The target was the biotin carboxyl carrier protein of acetyl-CoA carboxylase from Rhodobacterales.

Target sequence: MAAPAPAAGSATEDPASHPGAVTSPMVGTVYMQAEPGAPAFVSVGTQVSEGDTLLIIEAMKTMNHIPAPRGGTVKRILIEDGAAVEYGAPLMIIE

Starting minibinder: GPEPPLSPRRVRFIIAFFSIELAKAERRGDIARMERLLERAREALERMRRQGIDEEYYREMRRIYEEYRRELERLKRAQ

Predicted complex (target, then binder):
């Protein structure tokens, strides 16, 4: 589903501005699974509840679990496993 | 059974995971968890050797494994 278009002369192709965007709260390296050999926390089509772990960001020798800020369906995953991310980097879309 | 290939990104994840989790278990004195983690780390090292990964990564993982294996033995002797 495309994001609903609010009226009023605003057009964005920036995924971070999407109403369902989950953005990174920190600088680090993304891992899509809890442990080596484990399945990914989510894939496109996964239903999540608020608080479910979506991915890990490793920073400063800490594995930081990133929770779903709301329930919904994972529509897009915008990063690759093992990628470096900055503050505010778009990670995925949940609607 | 089939053995998934180890990309450099996958290897970095393995190294980060065991480095972090072994350090946490050691700080807590959690001998049982250290034993389980070290067994899995040993299996990961053997997989890395079989797949011929970059020697720098292999040596880094081996150093972590040997360091925490020695720490585990110290903790067990202190029981």
């Amino acid at each position: 589903m495309a994001a609903p278009a609010p009226a009023a002369g605003s057009a964005t192709e920036d995924p971070a501005s999407h109403p369902g965007a989950v953005t990174s709260p920190m600088v680090g390296t993304v891992y899509m699974q809890a442990e080596p050999g484990a399945p990914a926390f989510v894939s496109v089509g996964t239903q999540v509840s608020e608080g479910d772990t979506l991915l890990i960001i490793e920073a400063m020798k800490t594995m930081n679990h990133i929770p779903a800020p709301r329930g919904g369906t994972v529509k897009r995953i915008l990063i690759e496993d093992g990628a470096a991310v900055e503050y505010g980097a778009p990670l995925m879309i949940i609607e | 059974g089939p053995e998934p290939p180890l990309s450099p990104r996958r290897v970095r994840f393995i190294i980060a995971f065991f480095s972090i989790e072994l350090a946490k278990a050691e700080r807590r004195g959690d001998i049982a968890r250290m034993e389980r983690l070290l067994e899995r780390a040993r299996e990961a090292l053997e997989r890395m050797r079989r797949q011929g990964i970059d020697e720098e990564y292999y040596r880094e993982m081996r150093r972590i494994y040997e360091e925490y294996r020695r720490e585990l033995e110290r903790l067990k002797r202190a029981q």

All structures and outcomes here were predicted by computation, and none was tested at the bench.

## Variant 1

R9Y, F13I and F17Y changed the binder's first helix. Arg9 had contacted target Glu80, Asp81 and Gly82; Phe13 lay against target Tyr31, Gln33, Glu35, Pro36 and Met63; Phe17 shared Glu35 and Pro36. The short version: likely much worse binding than the start. No reliable bound arrangement emerged, possibly because isoleucine could not cover Phe13's broad patch.

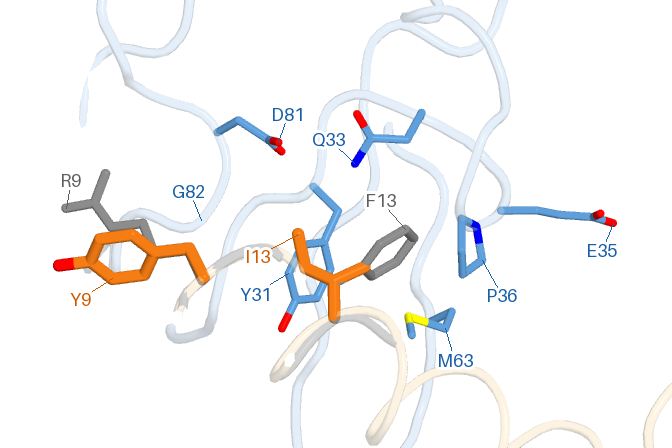
F13I and R9Y overlaid on the earlier pose near target Tyr31, Pro36 and Asp81, with old side chains gray, new ones orange and target residues blue. These views use one predicted model apiece and draw its polar contacts as dashes; the text counts only contacts that most of the models share.

## Variant 2

The starting binder was modified through R9H, I14F and F17R, replacing the salt bridge partner of target Glu80 and two residues touching target Pro36. Its predicted affinity fell sharply. The binder could not be placed reliably, leaving the cause unresolved.

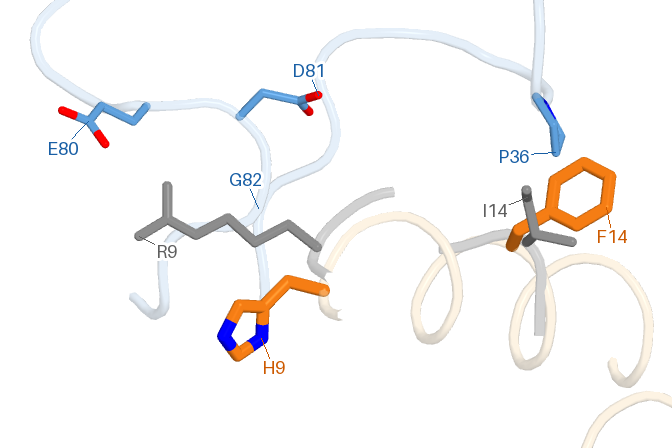
R9H and I14F overlaid on the earlier pose near target Pro36, Glu80 and Asp81.

## Variant 3

I14T, I20V and A23H came next. Ile14 had touched target Pro36, Ile20 met target Glu58, Lys61 and Met63, and Ala23 had no steady partner. With these, the binder likely ranked below the current lead, still the starting design. Its placement was uncertain, and no single mutation could be blamed.

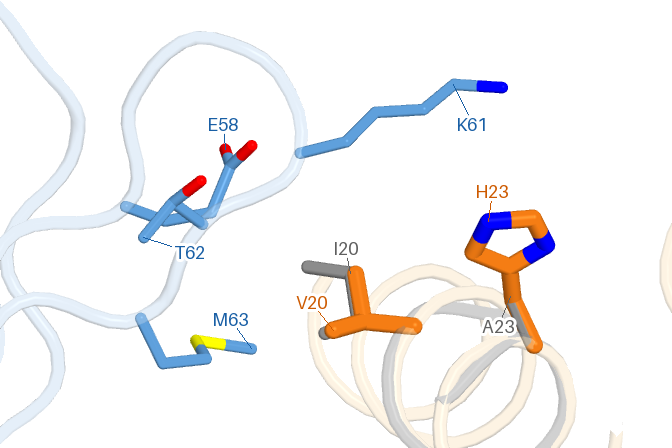
I20V and A23H overlaid on the earlier pose near target Glu58, Lys61 and Met63.

## Variant 4

F13R, F17Q and I20L replaced both rings over target Pro36 and the isoleucine beside target Lys61. The model said they greatly weakened the interface. It found no dependable pose; flexible polar chains were probably poor substitutes for flat rings against proline.

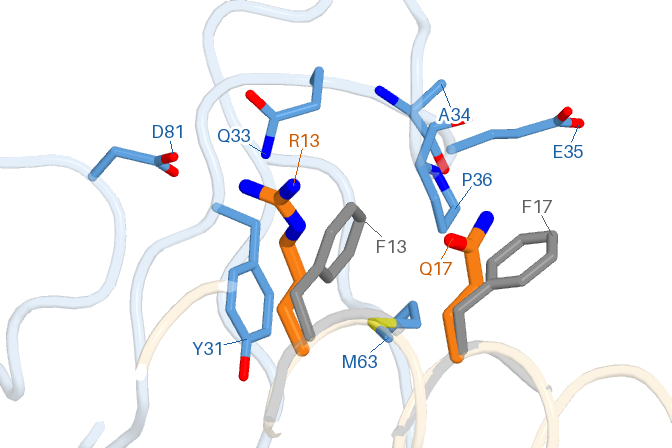
F13R and F17Q overlaid on the earlier pose near target Tyr31, Glu35 and Pro36.

## Variant 5

R9Q and I20L altered the partners of target Glu80 and Lys61, respectively, while R33E and Y58F changed binder residues without steady target contacts. In short: likely worse binding. The modelled complex was too uncertain to show why.

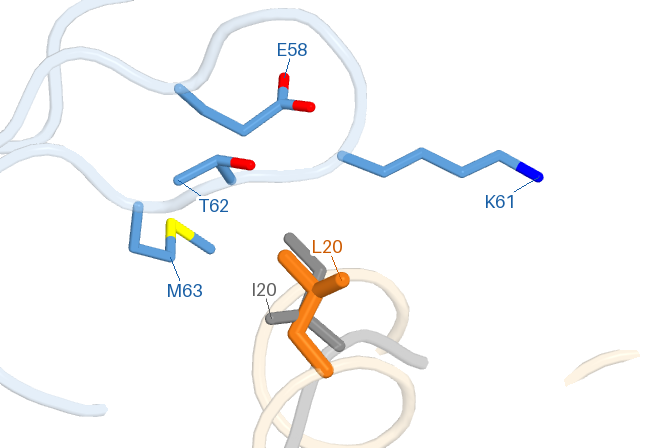
I20L beside target Glu58, Lys61, Thr62 and Met63.

## Variant 6

The binder was altered through R9T, F17W, E39A and K76R. Arg9 had paired with target Glu80 and Phe17 rested on target Glu35 and Pro36; the other two lacked steady contacts. Predicted affinity rose, and this became the current lead.

Trp17 kept the old ring's contacts, reached target Met63 and hydrogen-bonded to the backbone of target Ala34. Thr9 touched target Asp81, and binder Arg40 gained a hydrogen bond to the target's Pro36 backbone. Tryptophan's larger ring and NH donor offered a plausible explanation, although F17W was never tried alone.

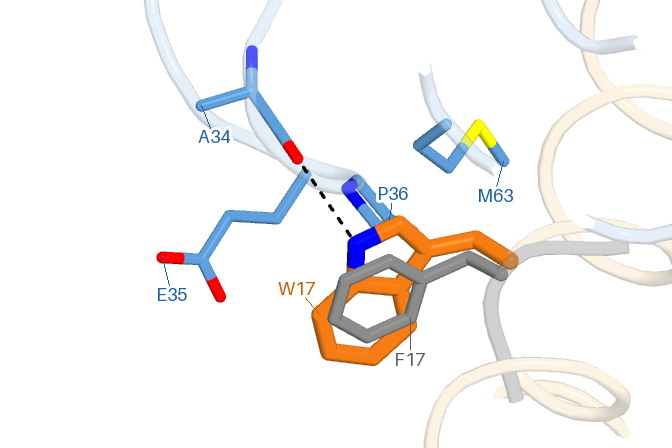
F17W beside target Ala34, Glu35, Pro36 and Met63.

## Variant 7

R10E, F13Y, F18Y and I20K were combined. Arg10 had grazed target Asp81 and Phe18 target Pro36, while Phe13 and Ile20 both met target Met63. The binder was predicted to rank far below the current lead. No trustworthy pose remained. Burying polar groups at positions 13 and 20 may have been costly, and Glu10 may have repelled target Asp81.

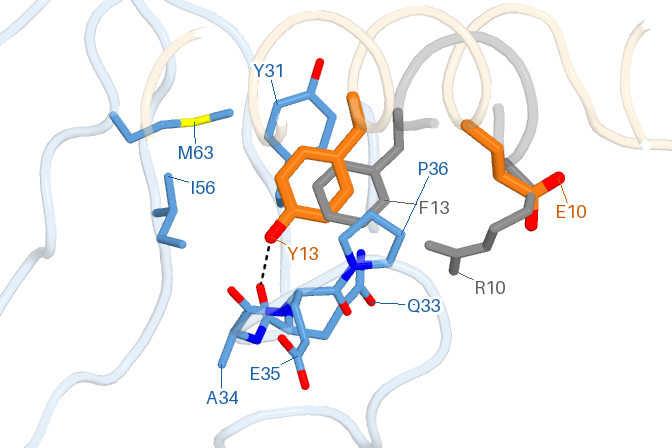
F13Y and R10E near target Tyr31, Gln33, Pro36 and Met63.

## Variant 8

I14T alone put a smaller, more polar residue where isoleucine had touched target Pro36. The model said it strengthened the interface, and it was carried forward. Thr14 still touched Pro36, so the contacts did not explain the gain. The same mutation had appeared in variant 3, a reminder that a losing combination does not condemn each member.

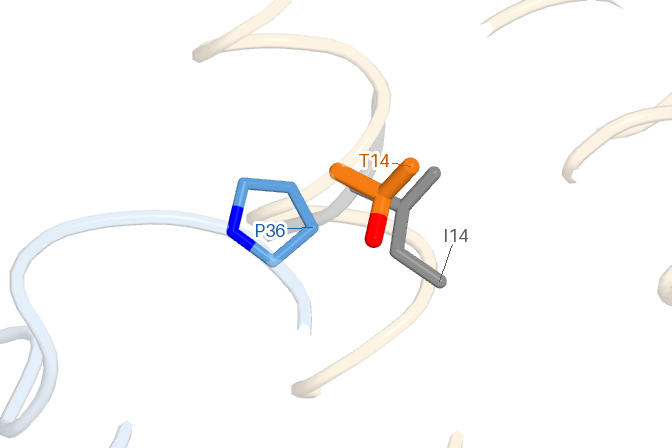
I14T beside target Pro36.

## Variant 9

I20E introduced a charge where the current lead's isoleucine lay against target Lys61, Thr62 and Met63. The short version: likely far worse binding. Glu20 only brushed Met63. Despite the nearby lysine, this site appeared to favor nonpolar packing, which a lysine's hydrocarbon stem can also support.

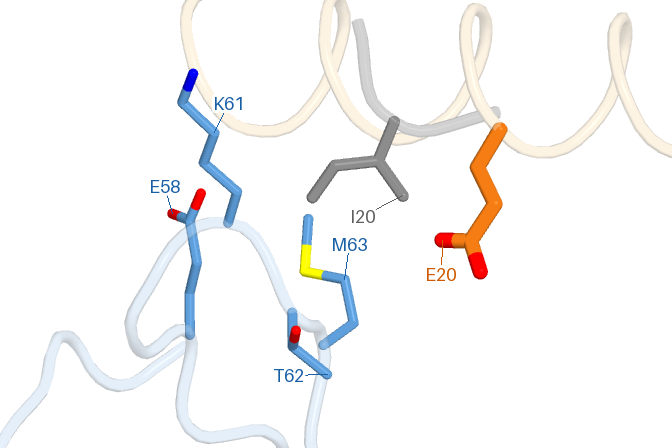
I20E near target Glu58, Lys61, Thr62 and Met63.

## Variant 10

The binder was modified through R10V, F18W, I20T and R40E. Arg10 had engaged target Gln33 and Asp81, Phe18 skimmed target Pro36, Ile20 covered target Lys61 to Met63, and Arg40 formed a salt bridge with target Glu35. Predicted affinity fell steeply. No pose was convincing, but reversing the charge opposite Glu35 and making position 20 polar were plausible costs.

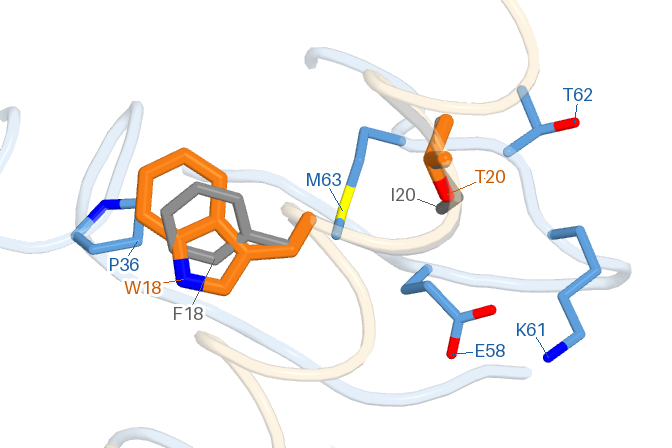
I20T and F18W overlaid on the earlier pose near target Pro36, Lys61 and Met63.

## Variant 11

R12L replaced an arginine in light contact with target Thr29, Tyr31 and Gly82. With it, the binder likely ranked below the current lead. Leu12 retained only a glancing contact with Tyr31, suggesting that arginine's reach or charge was useful at this edge.

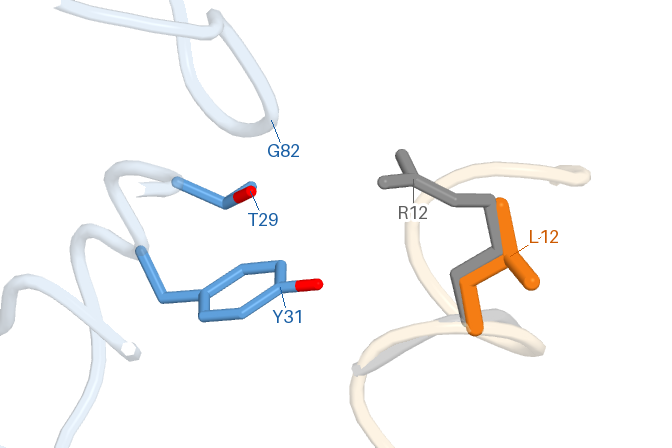
R12L near target Thr29, Tyr31 and Gly82.

## Variant 12

I64V shortened a residue in the binder's third helix that had no steady target contact. The model said it left the interface about as strong, and it was not retained. Val64 also lacked a target partner, consistent with a conservative change away from the binding face.

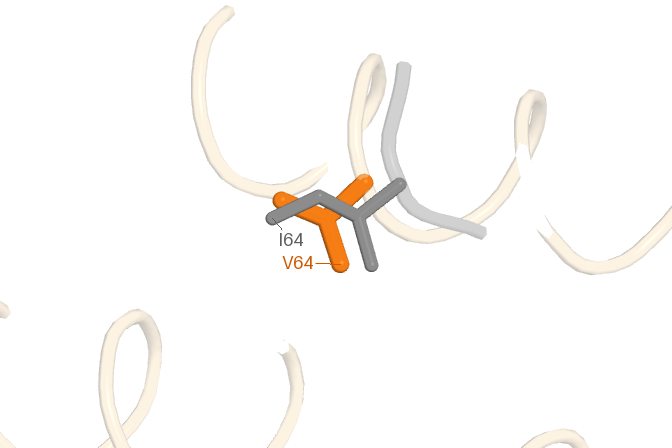
I64V, with no target residue near enough to draw.

## Variant 13

R10K, K24Q and E43R came together. Only Arg10 had steady target contacts, including a hydrogen bond to Gln33 and a salt bridge with Asp81. In brief: likely better binding, and all three entered the current lead. None of the new residues touched the target consistently, so contacts did not account for the gain. A more positive net charge might have suited this acidic site.

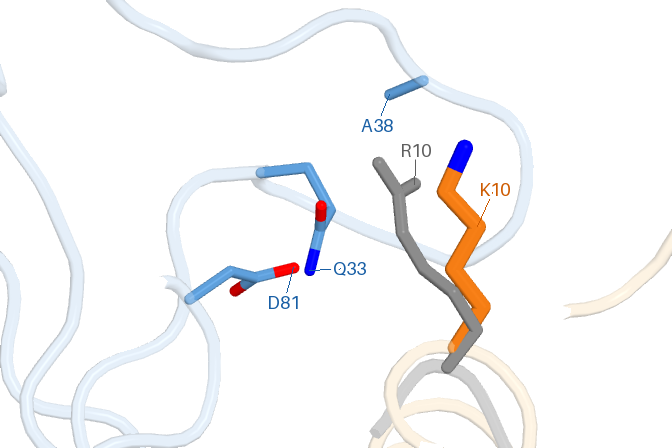
R10K near target Gln33, Ala38 and Asp81.

## Variant 14

T9R, T14I and W17F restored three starting residues, alongside K10L. Thr9 had touched target Asp81, Thr14 target Pro36, and Trp17 target Ala34 to Pro36 and Met63; Lys10 had no steady partner. Computed affinity dropped sharply.

Arg9 hydrogen-bonded to the target's Asp81 backbone, Ile14 met Pro36 and Leu10 grazed it, but Phe17 lost the Ala34 hydrogen bond and the Met63 contact. This supported a role for tryptophan, though undoing I14T probably also cost something.

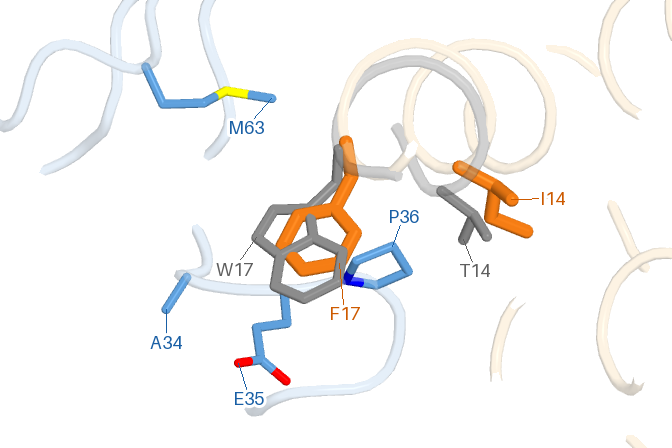
W17F and T14I beside target Ala34, Glu35, Pro36 and Met63.

## Variant 15

A16R, I20V and A23H ran along the first helix. Ala16 had lightly touched target Tyr31 and Met63, Ile20 met target Glu58, Lys61 and Met63, and Ala23 had no regular contact. The binder likely ranked below the current lead.

Yet Arg16 formed a salt bridge with target Glu58, His23 reached target Lys61, and Val20 stayed on its patch. The added contacts perhaps failed to repay the cost of stripping water from polar groups.

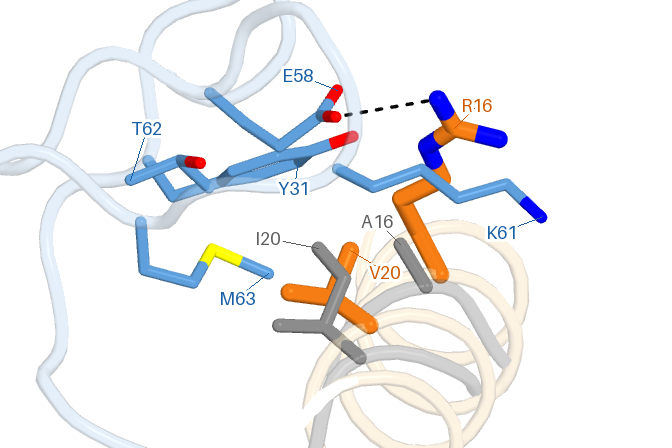
I20V and A16R near target Tyr31, Glu58, Lys61 and Met63.

## Variant 16

T9I, F13V, I20L and R40F changed residues whose target partners included Asp81, Tyr31, Lys61 and Glu35, respectively. The model said they severely weakened the interface. It could not settle on a pose; losing both the Phe13 ring and the Arg40 salt bridge was a likely cause.

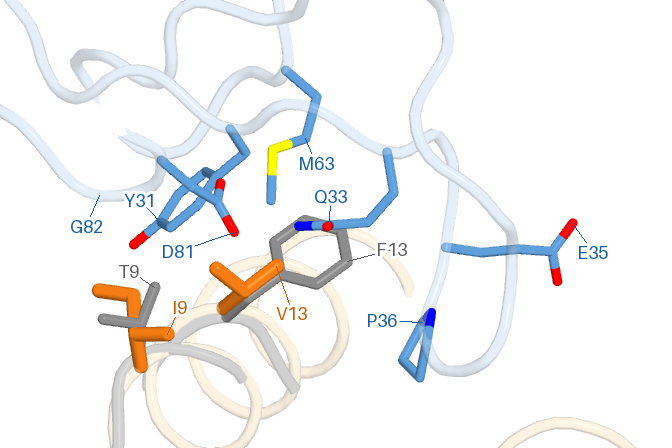
F13V and T9I overlaid on the earlier pose near target Tyr31, Pro36 and Asp81.

## Variant 17

R40H replaced the second-helix arginine that paired with target Glu35. The short version: likely worse binding. His40 only skimmed target Glu35 and Pro36, while binder Phe18 settled against Pro36. Histidine, shorter and mostly neutral, apparently could not replace the salt bridge.

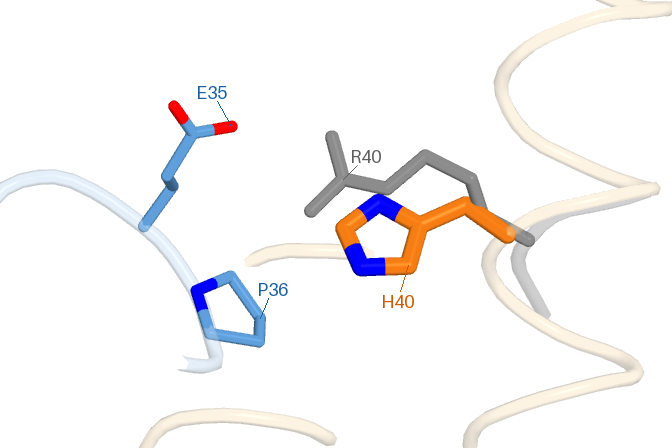
R40H near target Glu35 and Pro36.

## Final design

Variant 13 was the best overall, predicted to bind far better than the start. It carried R9T, R10K, I14T, F17W, K24Q, E39A, E43R and K76R.

Final sequence: GPEPPLSPTKVRFTIAWFSIELAQAERRGDIARMERLLARARRALERMRRQGIDEEYYREMRRIYEEYRRELERLRRAQ

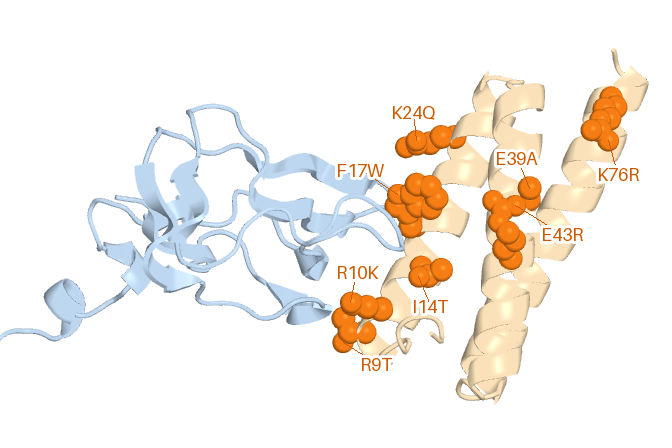
The final complex, with the target pale blue, the binder pale orange and side chains that differ from the start as orange spheres.

The predictions favored two binder aromatics over target Glu35, Pro36 and Met63: Phe13, which also reached target Tyr31 and Gln33, and Trp17, which hydrogen-bonded to the target's Ala34 backbone. Around them, they favored nonpolar Ile20 against target Glu58, Lys61 and Met63, small Thr14 beside target Pro36, and long, positive Arg40 opposite target Glu35. Threonine sufficed at binder position 9, and arginine did better than leucine at 12.

They argued against glutamate at binder position 20 and against giving up Arg40. Every variant replacing Phe13 or Ile20 ranked lower, although only I20E isolated such a change. Extra salt bridges alone did not guarantee better predicted binding.